The target was thiamine phosphate synthase from Maritalea, possibly a single domain of it, and the binder was a 124-residue nanobody.

Target sequence: MRAQIYLITPPDAEPAFASTLQSVLKGTEVAAVLIQRGEREDDAYLEVAKALIPIAQNAGAAALLDNMPEAVNKLGADGVHMTGAAKEILNAVKSLKPASIVGAGGIHSKHDAMTKGELNVDYVFFGHLAPSKAADEFTPEELADWWAETMEIPAVGFDPEQTDTKVRFEFRALRENVWSAQDPATRLKQILGAAE

Starting nanobody: QVQLVESGGGLVQAGGSLKVSCAASGRTFSDLSFAWFRQAPGKEREFVSGINIDGNTRYADSVKGRFTISRDNTKNTVSLQMDSLKPEDTAVYYCAATPLRFINVKSEYFYDYWGQGTQVTVSS

Co-folded model of the target and the binder:
């Protein structure tokens, strides 16, 4: 099975981004769209989410909310990506699964991965949604490589910067490498064609 | 646990019609979304059609207008009516199911339960 595409919207997307998202998703096999919250307040984020959820779903992709489990059923999203504390993630799992997807991110260590992975989440995410620099003992790739040897819960991650690992994410996360292109729709198709 | 059993496959001439069915048992049928996938020899398995818990449907571009998916919650069956069949429709057809709600999903990764498949052969 080839890697599934997990597409992450820009952190500053407005409702008008719906047309760009629709163009990019047309004729592609994107498995999930994470509607990234960024720095927005609830009302602004909900307005963007309302615009983008149907775009993702009409293209055959799961629409995921960013850290807002209470809005999943109300907005008709397919699930939520959670980066908070284990207790908050567990509450989302209990209230939303199995009818909705619950994924876990914000993972900084093997201990963190184990704690969040034991909560019956549908996936774990290794990597940063926002750009950051931190001195880490383990890269997201090293955590994902270790995870693949020890656990069966699917992993999501960005393309590795270092090629000496053998990590294969079940879900390949894409973001600025699509949106920064002059023609994002063409760029995504190039990325998908190169992955073959 | 959910068990899925496909039936109705066979040999049919190009331009003909065929109906494949999927019987589901084990878990409450009305809590599941279903899809048909197909796999031709030497090719990857591909999405054909899906029907979610709410009855919303989706079709691959290659079959849109020729295939119709339906579900019968009283008989616990999902059916795929295939009209205007072409030789390129020749494949093993798989029924798949998931408890996910509100999702019209093409990715096979989201389907937890799979049948063993039924062969459909379209001759010229």

The site spanned the target's N-terminus, a helix end at Gln57 to Ala59, strand residues including Gly60, Ala62, Ile101 and Phe171, and nearby loops. The nanobody met it mainly through CDR3, with help from Arg58 in CDR2 and Glu44 in the framework. Numbering is sequential along each chain, not an antibody scheme. All structures and binding changes here were computed, and none was measured.

In trial 1, with L100V+S107L+Y109L engineered into CDR3, the target was predicted to find the nanobody a far looser partner. Originally, Leu100 lay against the target's Ser100 and Ile101, Ser107 hydrogen-bonded to its Gln4, and Tyr109 rested on its Pro154 and Phe171. The variant had no reliable placement. Losing a hydroxyl or an aromatic ring could have mattered, but no single mutation could be blamed.

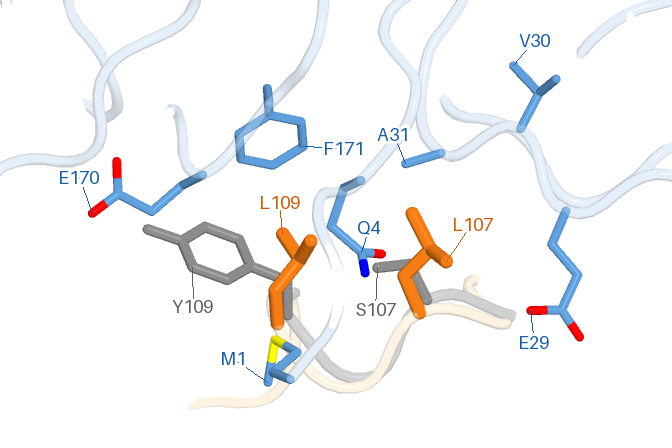
Y109L and S107L, laid onto the earlier pose near target Gln4, Ala31 and Phe171, with old side chains gray, new ones orange and target residues blue. Only one of the repeated predictions is pictured each time, with dashes for its possible hydrogen bonds; the discussion ignores those that don't recur across predictions.

In trial 2, introducing N104D+V105D+S107N lowered predicted binding sharply. Asn104 and Val105 had only grazed the target around Gly60, and the variant could not be placed with confidence. Two new carboxylates may have been costly to bury on this largely nonpolar surface, though Ser107 was also replaced.

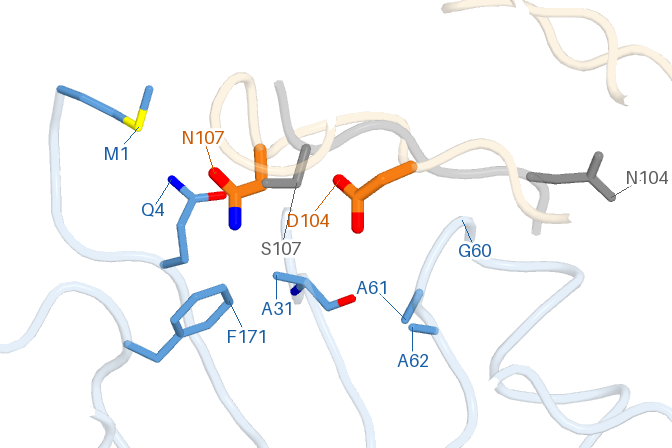
N104D and S107N, laid onto the earlier pose near target Gln4, Gly60 and Ala61.

In trial 3, when we introduced L100W+I103L+K106F, what we saw was looser predicted binding. Ile103 had made no stable contact, while Lys106 had shared a backbone hydrogen bond with the target's Gly60. No trustworthy pose emerged, so crowding by the two new aromatic rings was only a conjecture.

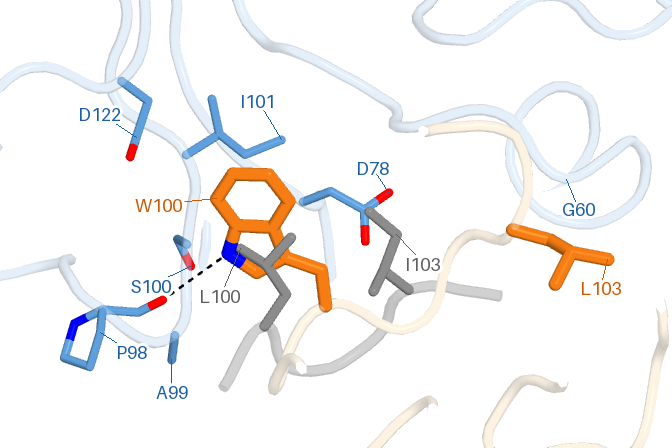
L100W and I103L near target Asp78, Ser100 and Ile101.

In trial 4, I103R+K106L+Y109F made the nanobody a tighter predicted partner than the start, and it became the running best. Arg103 brushed the target's Gln57 and Asp78. Leu106 kept the backbone bond to Gly60 and added packing on the target's Glu29. Phe109 stayed on the target's Phe171, trading Pro154 for Gln4 and Glu170. Shedding a charge and a hydroxyl may have made these side chains easier to bury, although the credit belonged to the set.

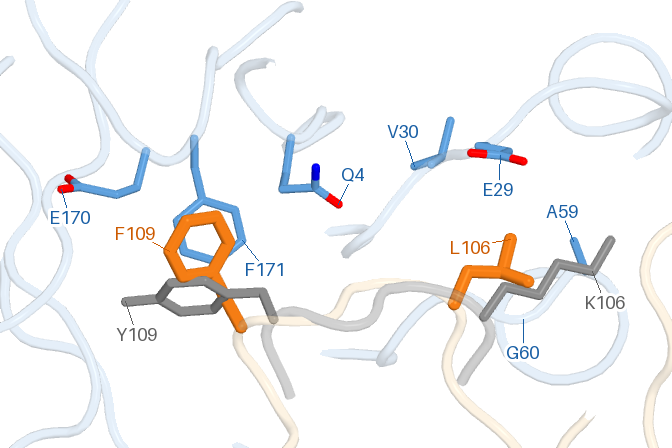
Y109F and K106L near target Gln4, Glu29, Gly60 and Phe171.

In trial 5, introducing L100F alone greatly lowered predicted binding. Leucine had sat against the target's Ser100 and Ile101, and with phenylalanine the pose became uncertain. A rigid ring probably fitted poorly here, but size could not be assumed to explain everything, since the smaller valine had also appeared in a losing variant.

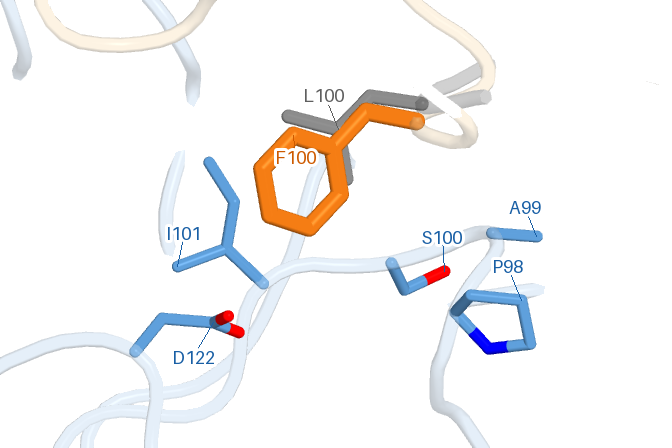
L100F near target Ala99, Ser100 and Ile101.

In trial 6, R27S+S107F+F109Y gave much looser modelled binding. Arg27, in CDR1, had only skimmed the target's Pro98, and Tyr109 had been tolerated at the start. With no dependable pose to inspect, suspicion fell on Phe107, which was bulky and could not make serine's hydrogen bond to the target's Gln4.

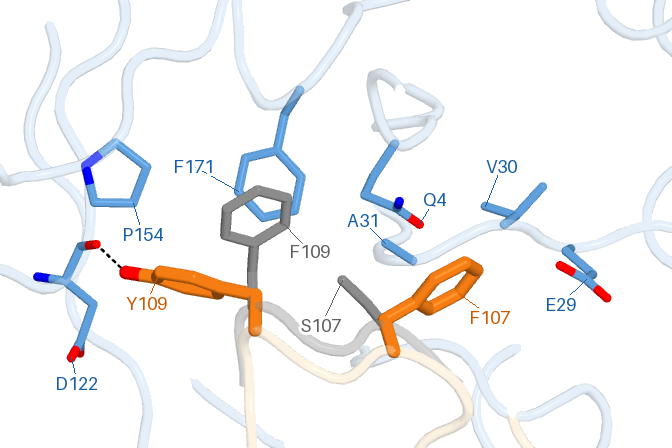
F109Y and S107F near target Gln4, Ala31 and Phe171.

In trial 7, with F110Y engineered in, the target was predicted to find a much looser partner. Phe110 had nestled among the target's Ala31, Ala62, Ile101 and Phe171, and one added hydroxyl left the complex without a credible pose. The likely lesson was that a buried polar group needs room and a hydrogen-bond partner to repay the loss of water.

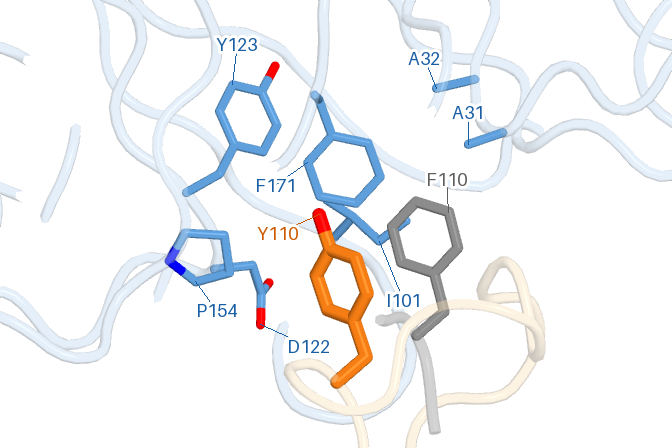
F110Y near target Ala31, Ile101, Tyr123 and Phe171.

In trial 8, introducing L100G+R101K+N104P raised predicted binding, giving a new running best. Gly100 gave up leucine's packing and merely brushed the target's Ala99. Lys101, like the arginine, hydrogen-bonded to that residue's backbone, and Pro104, like the asparagine, hardly met the target's Gly60. Nearby, Phe109 gained the target's Pro154, Phe110 exchanged Ala31 for Ala32, and the binder's Asp112 came near the like-charged target Asp122. The contacts offered no clear explanation. Glycine permits unusual backbone angles and proline restricts them, so loop shape may have been responsible.

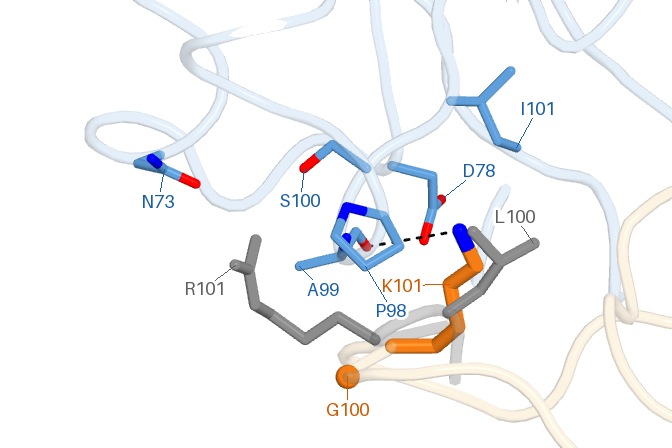
R101K and L100G near target Ala99, Ser100 and Ile101.

In trial 9, when we introduced R58H in CDR2, we saw tighter predicted binding, and the mutation was carried forward. Histidine kept arginine's packing on the target's Ala59 and Gly60 but lost its hydrogen bonds to the backbone of Gln57 and Asn58. Phe110 left the target's Ala32, and the two aspartates moved apart. A compact ring may have suited this helix end better than a long, charged chain, despite making fewer hydrogen bonds.

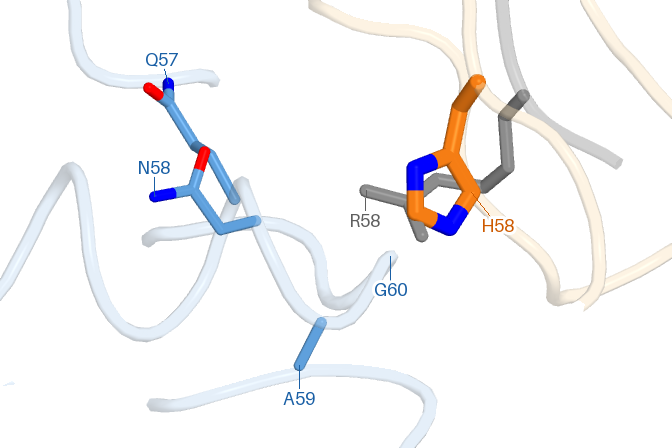
R58H near target Gln57, Asn58, Ala59 and Gly60.

In trial 10, K101R+F102R+V105F made the nanobody a far looser partner in the model. Arg101 lost the backbone bond to the target's Ala99. Phe102 had also bonded to Ala99 and packed on the target's Asp78, Ser100 and Ile101, whereas Arg102 hydrogen-bonded to Asn73, Ser100 and the Ala77 backbone. Phe105 kept valine's contact with the target's Ala62 and spread onto Asp78 and Ile101. These new contacts may not have repaid the loss of the old ones.

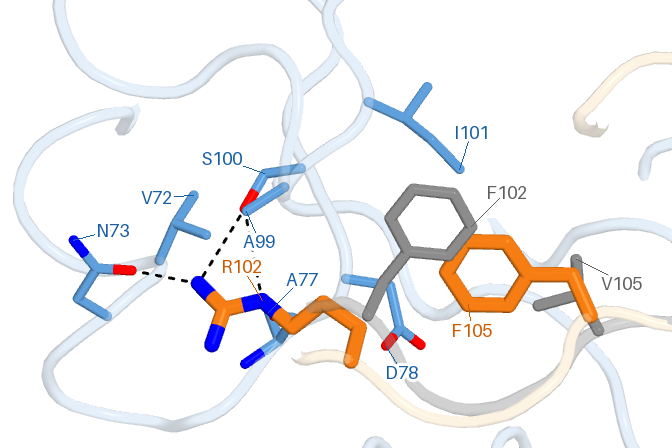
F102R and V105F near target Asn73, Asp78, Ser100 and Ile101.

In trial 11, introducing K101R+F102R+R103S raised predicted binding, and this became the running best. Arg101 made no lasting contact, and Arg102 only grazed the target's Asp78. Arg103 had by now packed on the target's Gln57 and bonded through its backbone to Asp78. Ser103 kept both contacts and added another hydrogen bond to Asp78. As in trial 10, Glu44 gained a bond to the target's Arg2 backbone. Since both trials shared the two arginines, their difference lay in having Ser103, avoiding Phe105, or both.

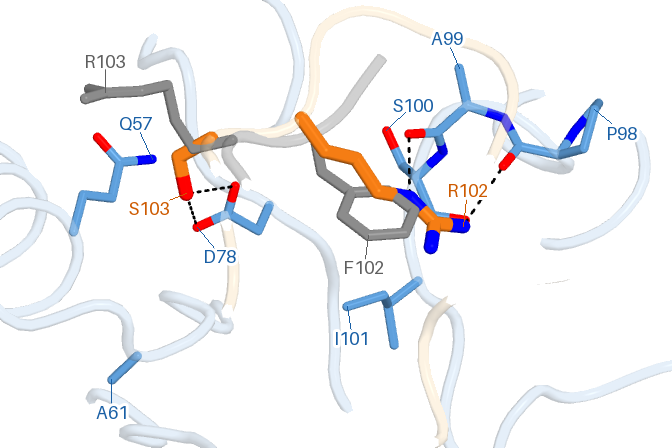
F102R and R103S near target Gln57, Asp78 and Ile101.

In trial 12, when we introduced the reversion H58R, we saw looser predicted binding. Arginine recovered its bonds to the backbone of the target's Gln57 and Asn58, but Ser103 lost its backbone bond to the target's Asp78. Histidine had now won in two backgrounds, perhaps because it let CDR3 settle more favorably.

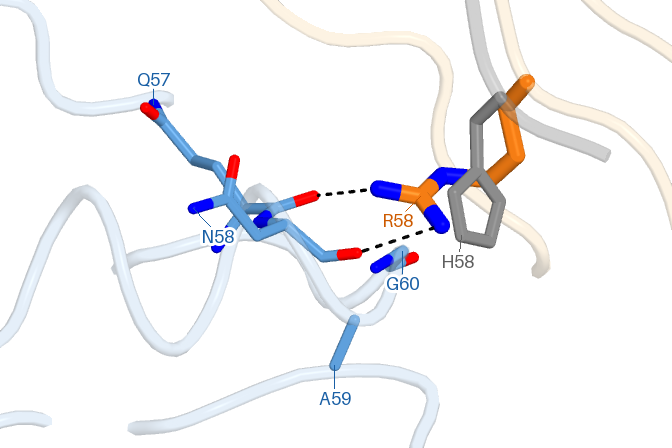
H58R near target Gln57, Asn58, Ala59 and Gly60.

In trial 13, with H58R+P104A+L106M engineered in, the target was predicted to find a looser partner. Arg58 bonded to the target's Asn58 backbone, while Ala104 and Met106 reproduced their predecessors' contacts around the target's Gly60 and Glu29. Because H58R had lost on its own, little could be concluded about the other two mutations.

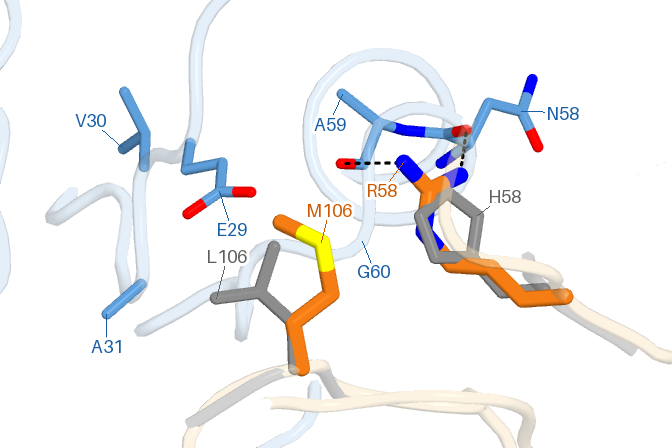
L106M and H58R near target Glu29, Asn58 and Gly60.

In trial 14, introducing S103E lowered predicted binding steeply. Glutamate still packed on the target's Gln57 but lost both of serine's hydrogen bonds to Asp78. A hydroxyl can donate a hydrogen bond to aspartate, whereas a second carboxylate would be expected to repel it.

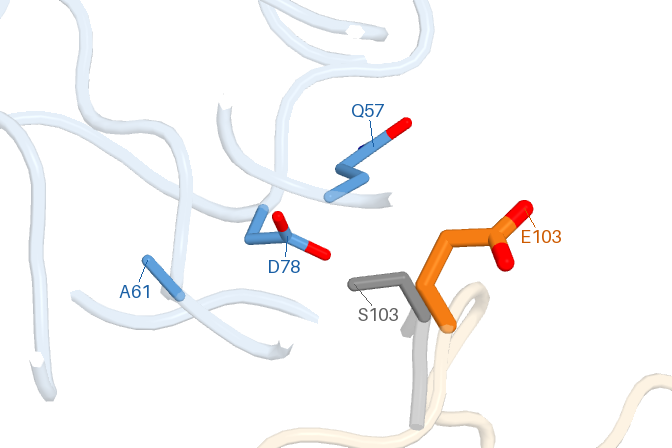
S103E near target Gln57, Ala61 and Asp78.

In trial 15, when we introduced H58K+S103R+S107F, we saw far looser predicted binding. The mutations removed the histidine on the target's Ala59 and Gly60 and the serines bonded to its Asp78 and Gln4, and no convincing pose remained. Every replacement of Ser107 had now coincided with a lost pose, although none was tested alone.

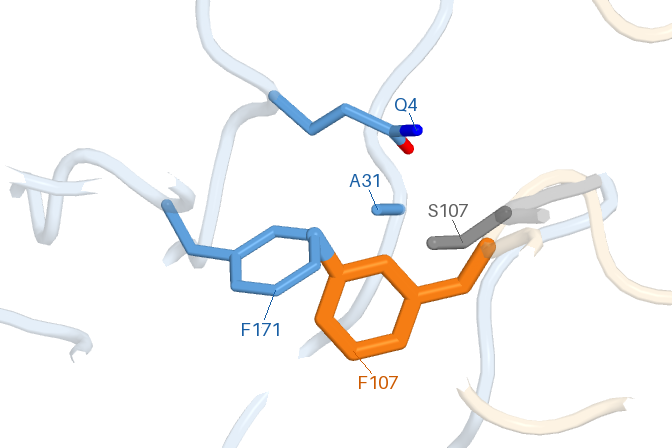
S107F near target Gln4, Ala31 and Phe171.

In trial 16, G100N+S103T+F110W made the nanobody a looser predicted partner. Asn100, like glycine, scarcely reached the target's Ala99. Thr103 hydrogen-bonded to the target's Gln57 and Asp78, but lacked serine's backbone bond. Trp110 kept phenylalanine's packing, reached the target's Tyr123 and bonded to its Ala31 backbone. The contacts looked richer, so they did not explain the decline.

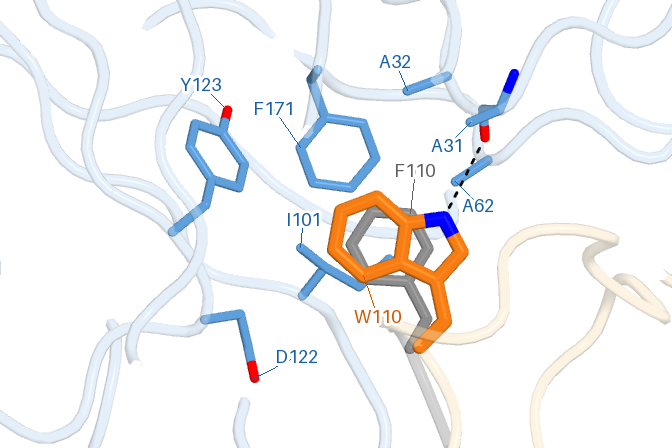
F110W near target Ala31, Ala62, Ile101 and Tyr123.

The best design overall came from trial 11, with a confidently modelled interface and far tighter predicted binding than the start. It carried R58H+L100G+F102R+I103S+N104P+K106L+Y109F, position 101 having returned to arginine.

Final nanobody: QVQLVESGGGLVQAGGSLKVSCAASGRTFSDLSFAWFRQAPGKEREFVSGINIDGNTHYADSVKGRFTISRDNTKNTVSLQMDSLKPEDTAVYYCAATPGRRSPVLSEFFYDYWGQGTQVTVSS

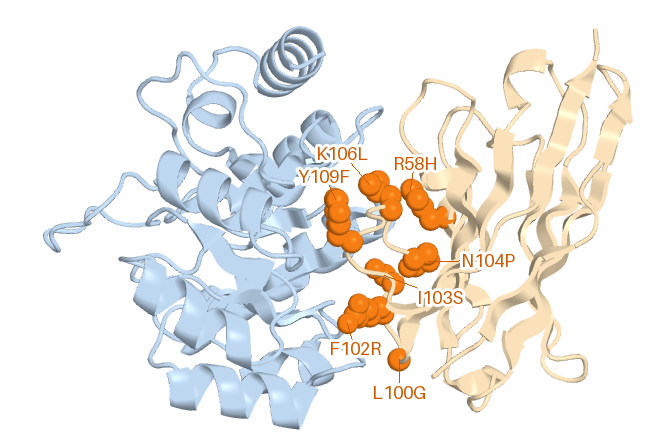
The final complex, with the target pale blue, the binder pale orange and side chains differing from the start as orange spheres.

For this target, the predictions favored a nonpolar CDR3 core held by small hydrogen-bonding residues. The binder's Phe110 lay on the target's Ala62, Ile101 and Phe171, with Phe109 also on Phe171, Val105 on Ala62, and Leu106 packed and backbone-bonded at Gly60. Serines at binder positions 103 and 107 paired with the target's Asp78 and Gln4. Outside CDR3, histidine was preferred to arginine at 58, and Glu44 held the target's N-terminus. Gly100 and Pro104 were favored only as part of a set, as were Leu106 and Phe109.

The clearest things to avoid, each predicted to weaken binding on its own, were phenylalanine at binder position 100, glutamate at 103, tyrosine at 110 and a return to arginine at 58. Replacing Ser107 or Val105 also looked risky, on less direct evidence.